The target is an ArsR family transcriptional regulator from Pseudomonas.

Target sequence: MPLDLDEIIKALSHPVRRDILHWLKDPAVEFPDQYHSTEHGVCAGQIDQRCGLSQSTVSAHLATLQRAGLVSSQKIGQWHFFQRNEATIQAFLTQMSEEL

Starting antibody Fv, numbered sequentially along each chain: VH: QVQLVQSGGEVKKPGASVKVSCKASGYDDDNDVLSWVRQAPGQGLEWMGWISLDDDEANYEQKFQGRVTMTTDTSTGTAYMELRSLTSDDTAVYYCAREAPFDQQQSGGGGFAVWGQGTTVTVSS VL: DIQLTQSPDSLAVSLGERATINCKSSQSDYYGGFGNGFRAWYQQKPGQPPKLLIYWANKLASGVPDRFSGSGSGTDFTLTISSLQAEDVAVYYCQQEYDFVFTFGGGTKVDIK

The two are predicted to dock like this:
Amino acid sequence: MPLDLDEIIKALSHPVRRDILHWLKDPAVEFPDQYHSTEHGVCAGQIDQRCGLSQSTVSAHLATLQRAGLVSSQKIGQWHFFQRNEATIQAFLTQMSEEL
Amino acid sequence: QVQLVQSGGEVKKPGASVKVSCKASGYDDDNDVLSWVRQAPGQGLEWMGWISLDDDEANYEQKFQGRVTMTTDTSTGTAYMELRSLTSDDTAVYYCAREAPFDQQQSGGGGFAVWGQGTTVTVSS
Amino acid sequence: DIQLTQSPDSLAVSLGERATINCKSSQSDYYGGFGNGFRAWYQQKPGQPPKLLIYWANKLASGVPDRFSGSGSGTDFTLTISSLQAEDVAVYYCQQEYDFVFTFGGGTKVDIK
Repeated sequence: MPLDLDEIIKALSHPVRRDILHWLKDPAVEFPDQYHSTEHGVCAGQIDQRCGLSQSTVSAHLATLQRAGLVSSQKIGQWHFFQRNEATIQAFLTQMSEEL
Repeated sequence: QVQLVQSGGEVKKPGASVKVSCKASGYDDDNDVLSWVRQAPGQGLEWMGWISLDDDEANYEQKFQGRVTMTTDTSTGTAYMELRSLTSDDTAVYYCAREAPFDQQQSGGGGFAVWGQGTTVTVSS
Repeated sequence: DIQLTQSPDSLAVSLGERATINCKSSQSDYYGGFGNGFRAWYQQKPGQPPKLLIYWANKLASGVPDRFSGSGSGTDFTLTISSLQAEDVAVYYCQQEYDFVFTFGGGTKVDIK
């Protein structure tokens, strides 16, 4: 599938969303208080706490990242875990390095 | 407040199946998971599994794998637990239970705060 | 597979005295006891469903008297009734969640001496 470059660039234009992506690179280090293993990703509540923003604001940021394909989520029980979509991120970086 | 109302008691013969219902009233947007817990006479509590009302995902305790099926009927807001190949060891009170409302900032559920009244299942020849 | 071992199996305590119930898990929580997240205690009286007393290891559930408290870290956690009352005669259960699987302890019967 071709990348939606405009959607990705829009998603990356906000510093909070870049921070989230950065933290998700090493979730065990960046979210040490998460109860469940970070193998599944980082739960929304941990991201809320680290951002220091309202739950609704962080949820909107996560939705924007997810629409751009930069993160994915997995539901286990009542928990939503977020991970980087490394395939999309790598494809974007490769395309940018070739075109710019 | 969420209330959980279960189906009535049942008497079954060995080898039969039983299907217990649990109807939730007063929805809680933060908690769509229902656990089933049983208690044999004079014994402790035994968690059987949970089911997500949102997507029918279920997670069963290893002891019950292959004998239990948990389902939902979203049109009625009812969850079901079916236990097959009954033996006398399955004689118990069966409870449904829900965790307290999810607190996003606390990163977790708050224990089983709401319990159904229990359904007595008696397995006898 | 988590196993929870409660001790003692039963205890008798004089009115107004302290009751202590221990729960030992075969597995610490993922954070090694930090936060003590999915640890709960329940009270059950004959013919009734269990009643949540303590959640997140040390948080008091709504409507529960403050003579109940929870503590502990790692694999060991404790329910304390600071001054036993007649209505506290019941069976008490600990609970832990690990990797989305819940486990109950075997129970501790508390009686008045």

All structures and effects described here come from prediction and may differ from real binding.

## Mutant 1

How does VL F100Q alter the interaction with the target?

The predicted interaction is greatly diminished. In CDR-L3, F100 nestles among target H36, H40, I76, W79 and F81, whereas the mutant cannot be placed with confidence. This largely aromatic pocket probably suits a ring better than a polar amide.

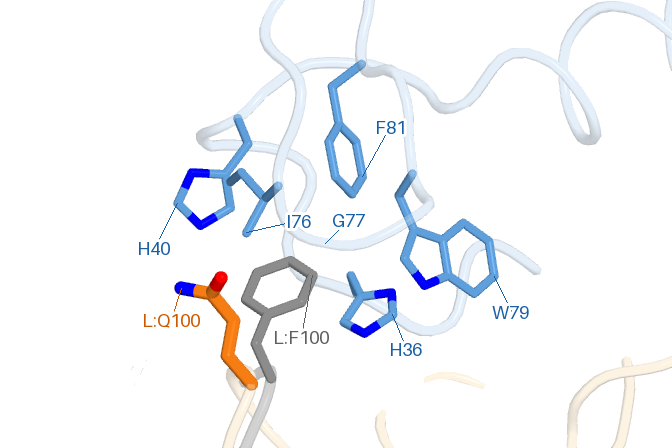
VL F100Q overlaid on the earlier pose near target H36, H40, I76, W79 and F81, with the old side chain gray, the new one orange and the target blue. Dashes in these pictures mark polar contacts in a single prediction; the discussion ignores those that don't recur across predictions.

## Mutant 2

True or false: VL Y31F binds less tightly than the current lead.

False; predicted binding is roughly equal. This CDR-L1 ring shifts from target D33, Q34 and Y35 to Y35, H36 and S37, suggesting that the hydroxyl is dispensable. The starting design remains the lead.

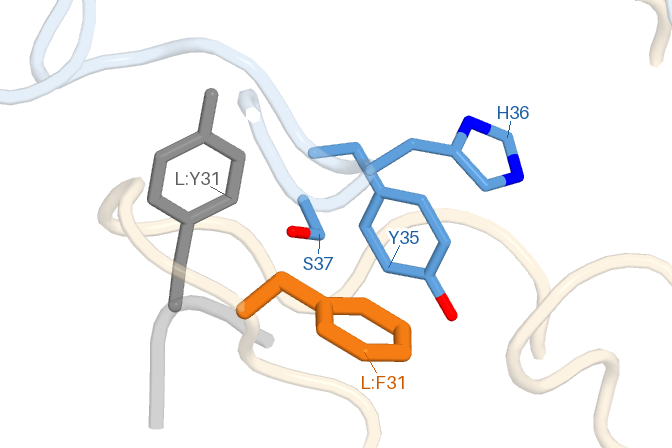
VL Y31F beside target Y35, H36 and S37, with the old binder overlaid on the new pose.

## Mutant 3

Does VH S107L/VL F38V favour or disfavour binding?

It is predicted to do neither, and is not kept. In CDR-H3, residue 107 trades a hydrogen bond to target Q46 for a backbone bond to W79. In CDR-L1, the smaller valine keeps target Y35 but loses H36 and W79. The changes may offset each other, or each may matter little.

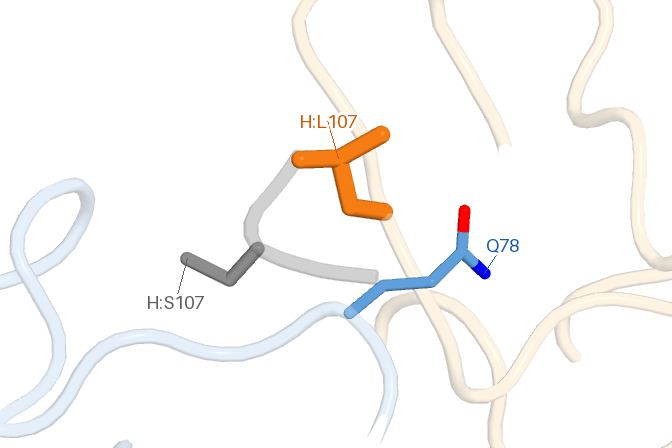
VH S107L near target Q78, with the old binder overlaid on the new pose.

## Mutant 4

True or false: VL G37F/E97D would boost affinity.

False; predicted affinity goes down. G37 in CDR-L1 only grazes target Y35, while E97 in CDR-L3 hydrogen-bonds to Y35 through its backbone and also to H36. No reliable pose emerges for the mutant. Added bulk or the shorter acid could be responsible.

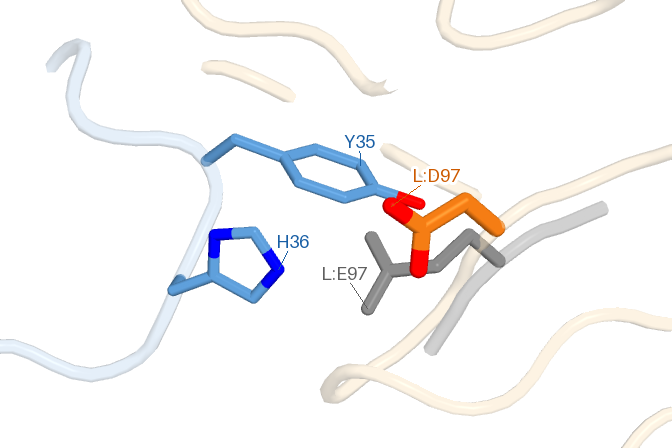
VL E97D beside target Y35 and H36.

## Mutant 5

Is VH Q104R a stronger binder, a weaker binder or unchanged?

It is a stronger binder in the model and becomes the current lead. In CDR-H3, glutamine merely brushes target A44 and G45. Arginine lies against A44 and Q55, forms a salt bridge with D48, and hydrogen-bonds to S59 and the Q55 backbone. Its reach and positive charge appear to suit this helical patch, although VH E99 loses its bond to target Q78.

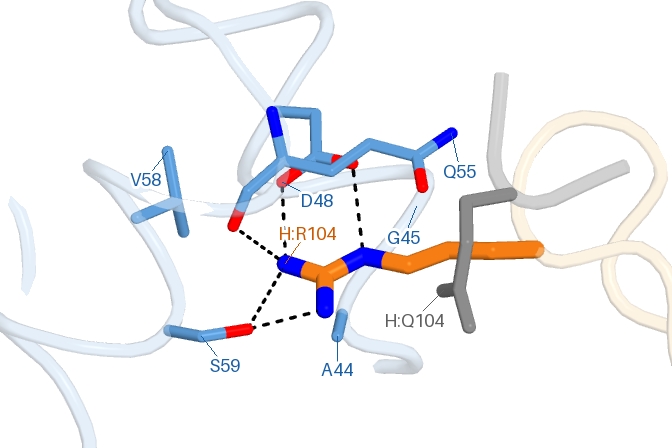
VH Q104R among target A44, G45, D48, Q55, V58 and S59.

## Mutant 6

Does VH N31H/F102M weaken or strengthen the association?

It is predicted to weaken it. Residue 31 in CDR-H1 stays at the fringe, near target K75 and H80. In CDR-H3, F102 rests on target Q78 and W79, but methionine retains only W79. Losing the ring may be the cost, though the mutations are not tested separately.

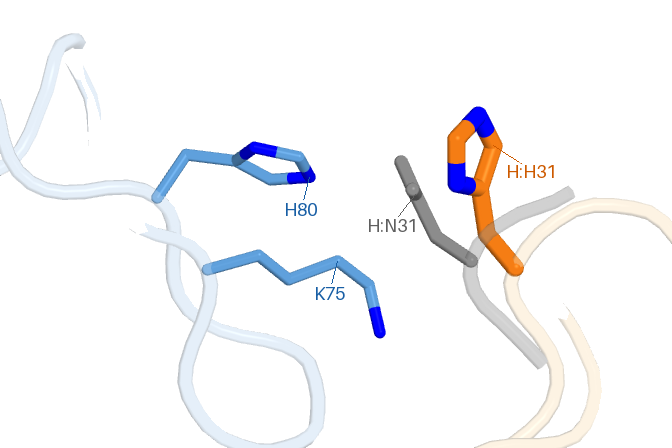
VH N31H near target K75 and H80.

## Mutant 7

How does VL D29N/F100G alter the interaction?

The modelled interaction is sharply diminished, with no dependable pose. D29 in CDR-L1 had touched target Y35. Glycine at 100 would leave the aromatic pocket empty, which fits mutant 1, but D29N may contribute too.

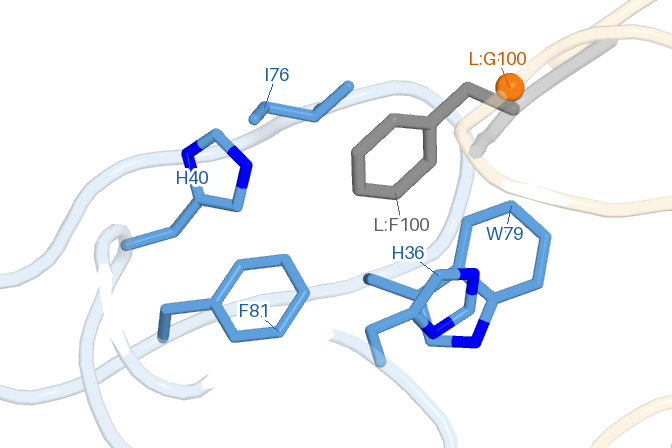
VL F100G overlaid on the earlier pose near target H36, H40, I76, W79 and F81.

## Mutant 8

True or false: VL E97L binds less tightly than the current lead.

True, it is predicted to bind far less tightly. In the lead, E97 lies against target Y35 and H36 and hydrogen-bonds to both. Leucine cannot make side-chain hydrogen bonds, which may explain why the model finds no convincing pose.

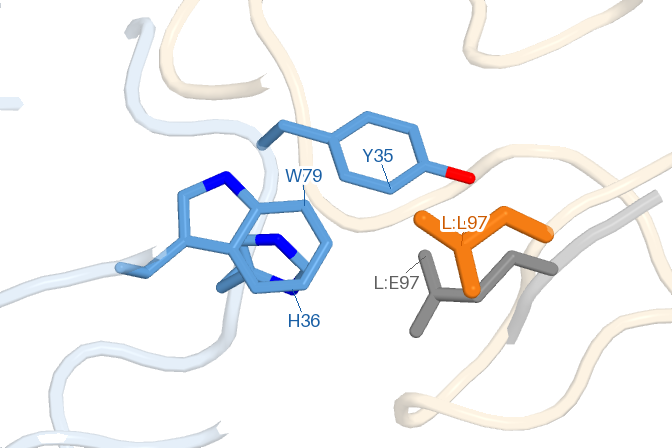
VL E97L near target Y35, H36 and W79.

## Mutant 9

Does VL F34H/F100E favour or disfavour binding?

It strongly disfavours predicted binding, and placement becomes uncertain. F34 in CDR-L1 has no consistent target contact in the lead. Suspicion therefore falls on F100E, which would put a charge in the aromatic pocket, although the pairing prevents proof.

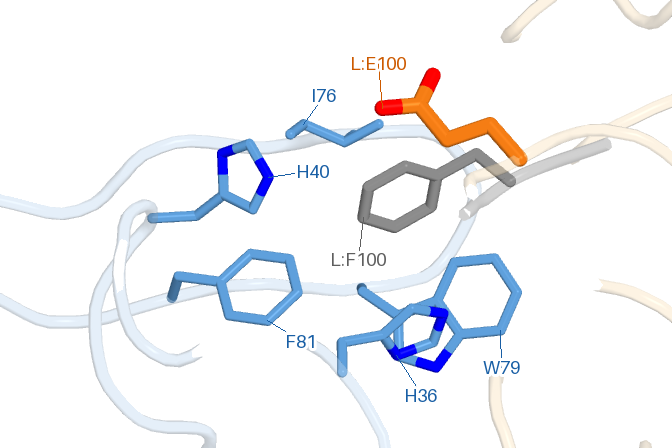
VL F100E overlaid on the earlier pose near target H36, H40, I76, W79 and F81.

## Mutant 10

True or false: VH R104N would boost affinity.

False; computed affinity falls. Short, neutral asparagine keeps none of arginine's contacts, including the salt bridge to target D48. VH F102 also leaves target Q78 and W79, so R104 may help hold CDR-H3 in place.

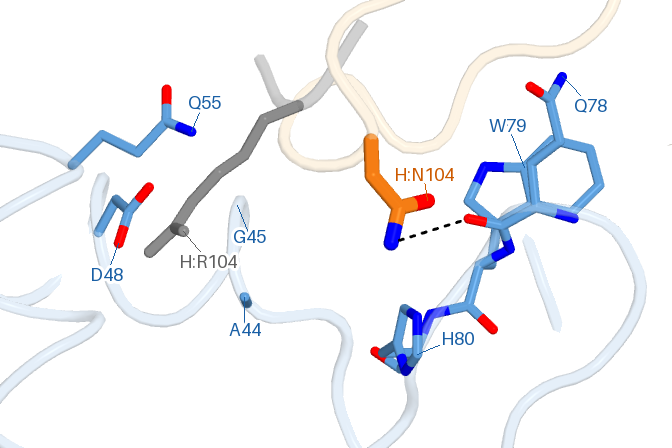
VH R104N with target A44, D48, Q55, Q78 and W79.

## Mutant 11

Is VL E97V a stronger binder, a weaker binder or unchanged?

It is a much weaker binder by prediction. Valine keeps only the backbone bond to target Y35 and loses H36 altogether. VL F38 gains contact with target H36 and W79, while VH F102 loses W79. As with leucine, the missing polar side chain is a likely cause.

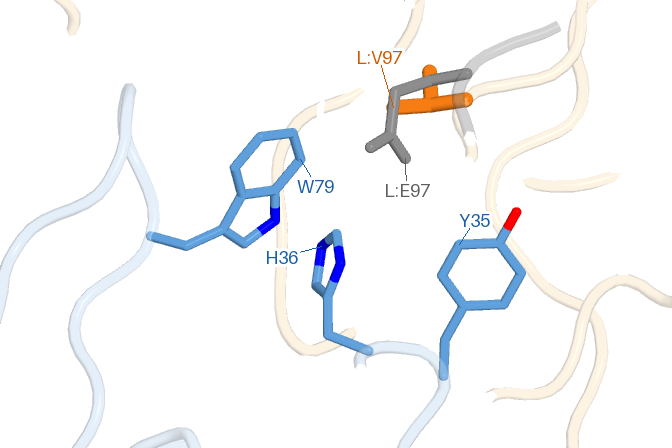
VL E97V near target Y35, H36 and W79.

## Mutant 12

Does VH E57Q/P101N weaken or strengthen the association?

It strengthens the modelled association, and both mutations join the lead. Neither original residue has a lasting target contact. Q57 in CDR-H2 now hydrogen-bonds to the backbone of target K75 and G77, plausibly because an amide can donate bonds where a carboxylate cannot. N101 makes no steady contact but could reshape CDR-H3, where Q105 gains a bond to target D48. The credit cannot be divided.

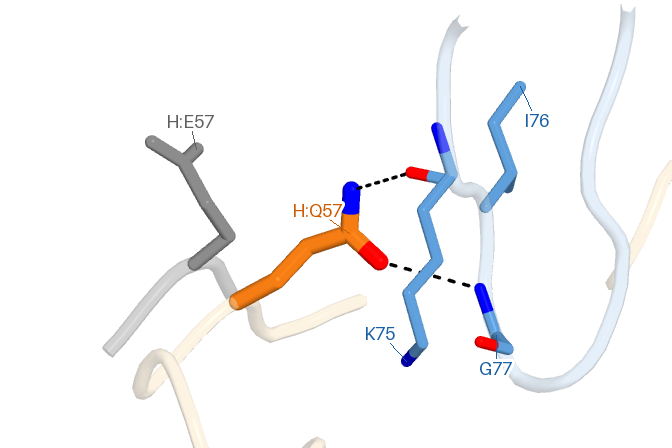
VH E57Q beside target K75, I76 and G77.

## Mutant 13

How does VH F102D/R104F alter the interaction?

The predicted interaction is diminished. D102 gives up the ring's contacts with target Q78 and W79. F104 only skims target G45 and Q49, without arginine's salt bridge or hydrogen bonds. Either loss in CDR-H3 could account for the result.

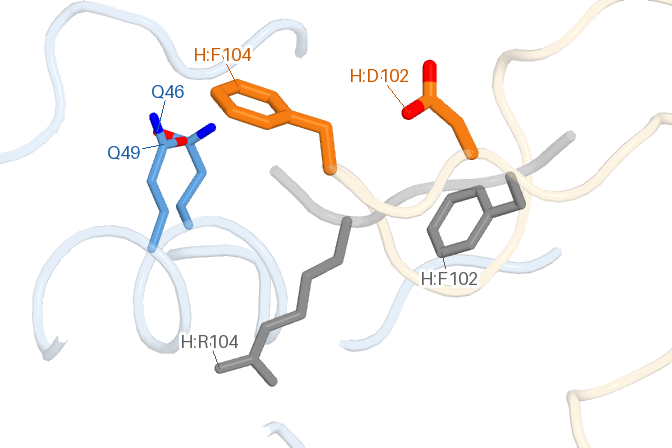
VH F102D/R104F near target Q46 and Q49, with the old binder overlaid on the new pose.

## Mutant 14

True or false: VL D99E binds less tightly than the current lead.

False; it is expected to bind more tightly and becomes the lead. Aspartate in CDR-L3 hardly reaches target H36. Glutamate settles against S37 and hydrogen-bonds to its backbone and to H40. The charge is the same, so the extra methylene's reach probably explains the gain.

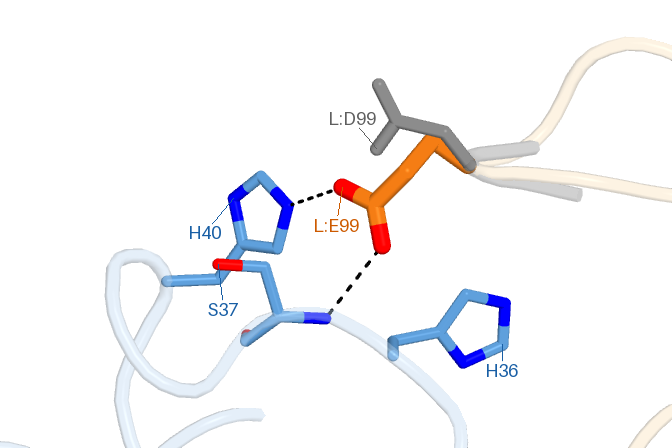
VL D99E beside target H36, S37 and H40.

## Mutant 15

Does VH V33D favour or disfavour binding?

It disfavours binding in the prediction. This CDR-H1 residue still sits against target G77 and Q78 and even adds a hydrogen bond to the Q78 backbone, while VL E99 loses its packing against target S37. Stripping water from a charged group may cost more than the new bond returns.

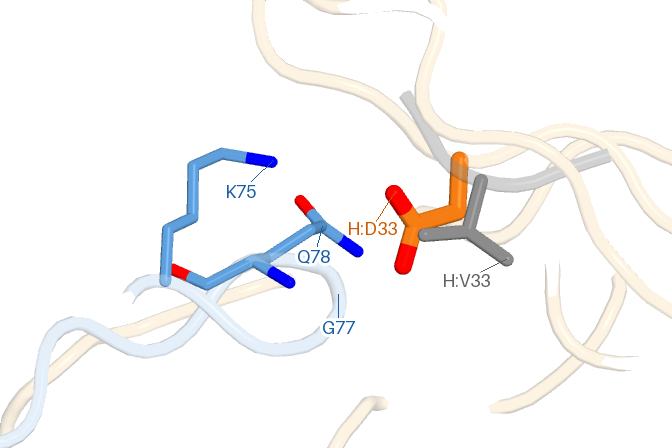
VH V33D near target K75, G77 and Q78.

## Mutant 16

True or false: VH Q106G would boost affinity.

False; predicted affinity drops. Glutamine in CDR-H3 only brushes target W79, and glycine gains a backbone bond to H36. However, VH Q105 shifts from target D48 toward G45 and Q46, and VH D54 loses a salt bridge to target K75. Glycine's flexibility may let the loop rearrange unfavourably.

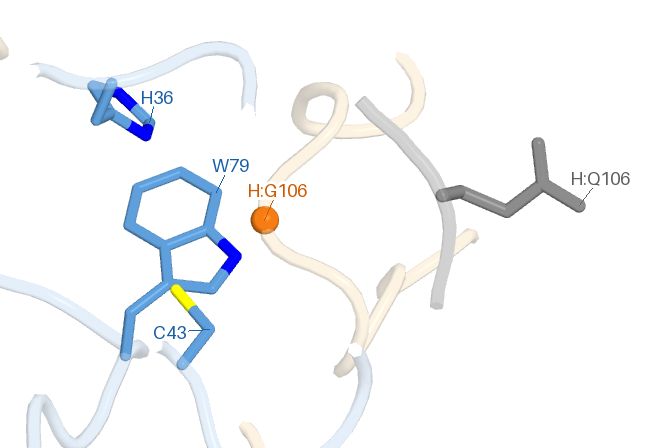
VH Q106G near target H36, C43 and W79, with the old binder overlaid on the new pose.

## Mutant 17

Is VH N31E/G109P a stronger binder, a weaker binder or unchanged?

It is a stronger binder as modelled, and both mutations are kept. Residue 31 remains peripheral, near target Q78 and H80. In CDR-H3, G109 scarcely meets target W79, whereas proline leans on Y35. VH Q106 now packs against target W79, and VH D55 forms a salt bridge with target K75. Proline may stiffen the loop, but neither mutation is tested alone.

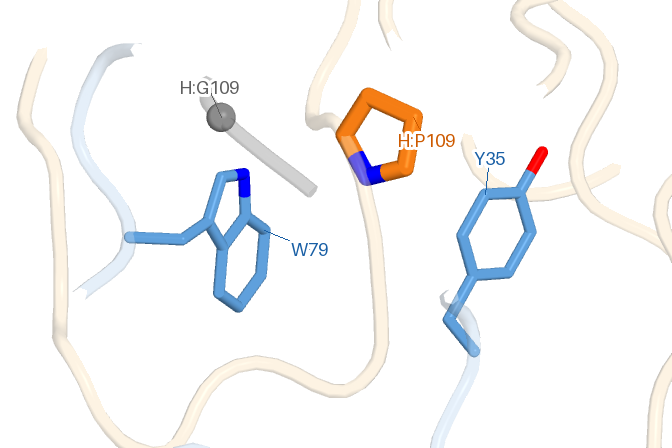
VH G109P near target Y35 and W79.

## What the predictions favour

Mutant 17 is the best design overall, with a confidently modelled interface and far better predicted binding than the start. It carries VH N31E/E57Q/P101N/Q104R/G109P and VL D99E.

Final sequence: VH: QVQLVQSGGEVKKPGASVKVSCKASGYDDDEDVLSWVRQAPGQGLEWMGWISLDDDQANYEQKFQGRVTMTTDTSTGTAYMELRSLTSDDTAVYYCAREANFDRQQSGPGGFAVWGQGTTVTVSS VL: DIQLTQSPDSLAVSLGERATINCKSSQSDYYGGFGNGFRAWYQQKPGQPPKLLIYWANKLASGVPDRFSGSGSGTDFTLTISSLQAEDVAVYYCQQEYEFVFTFGGGTKVDIK

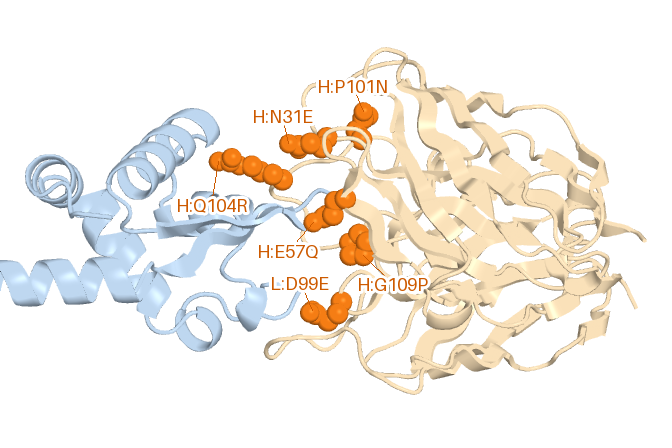
The final complex, with the target pale blue, the binder pale orange and the side chains that differ from the start as orange spheres.

The predictions favour phenylalanine at VL 100, filling the pocket of target H36, H40, I76 and F81, flanked by glutamates at VL 97 and 99 that hydrogen-bond to the Y35–H40 stretch. Either tyrosine or phenylalanine serves at VL 31. At VH 104, they favour arginine, long and positive enough to reach target D48, Q55 and S59.

Along target K75–W79, the preferred design has valine at VH 33, a ring at VH 102, a hydrogen-bond donor at VH 57, and aspartates at VH 54 and 55 paired with K75. Proline at VH 109 adds packing against target Y35. The support for VH 57, 102 and 109 comes only from paired mutations, and VH 54 and 55 are never varied.

The predictions argue against removing the VL 100 ring, placing aliphatic residues at VL 97, replacing VH R104, adding an acid at VH 33 or putting glycine at VH 106. An extra hydrogen bond alone does not ensure better predicted binding.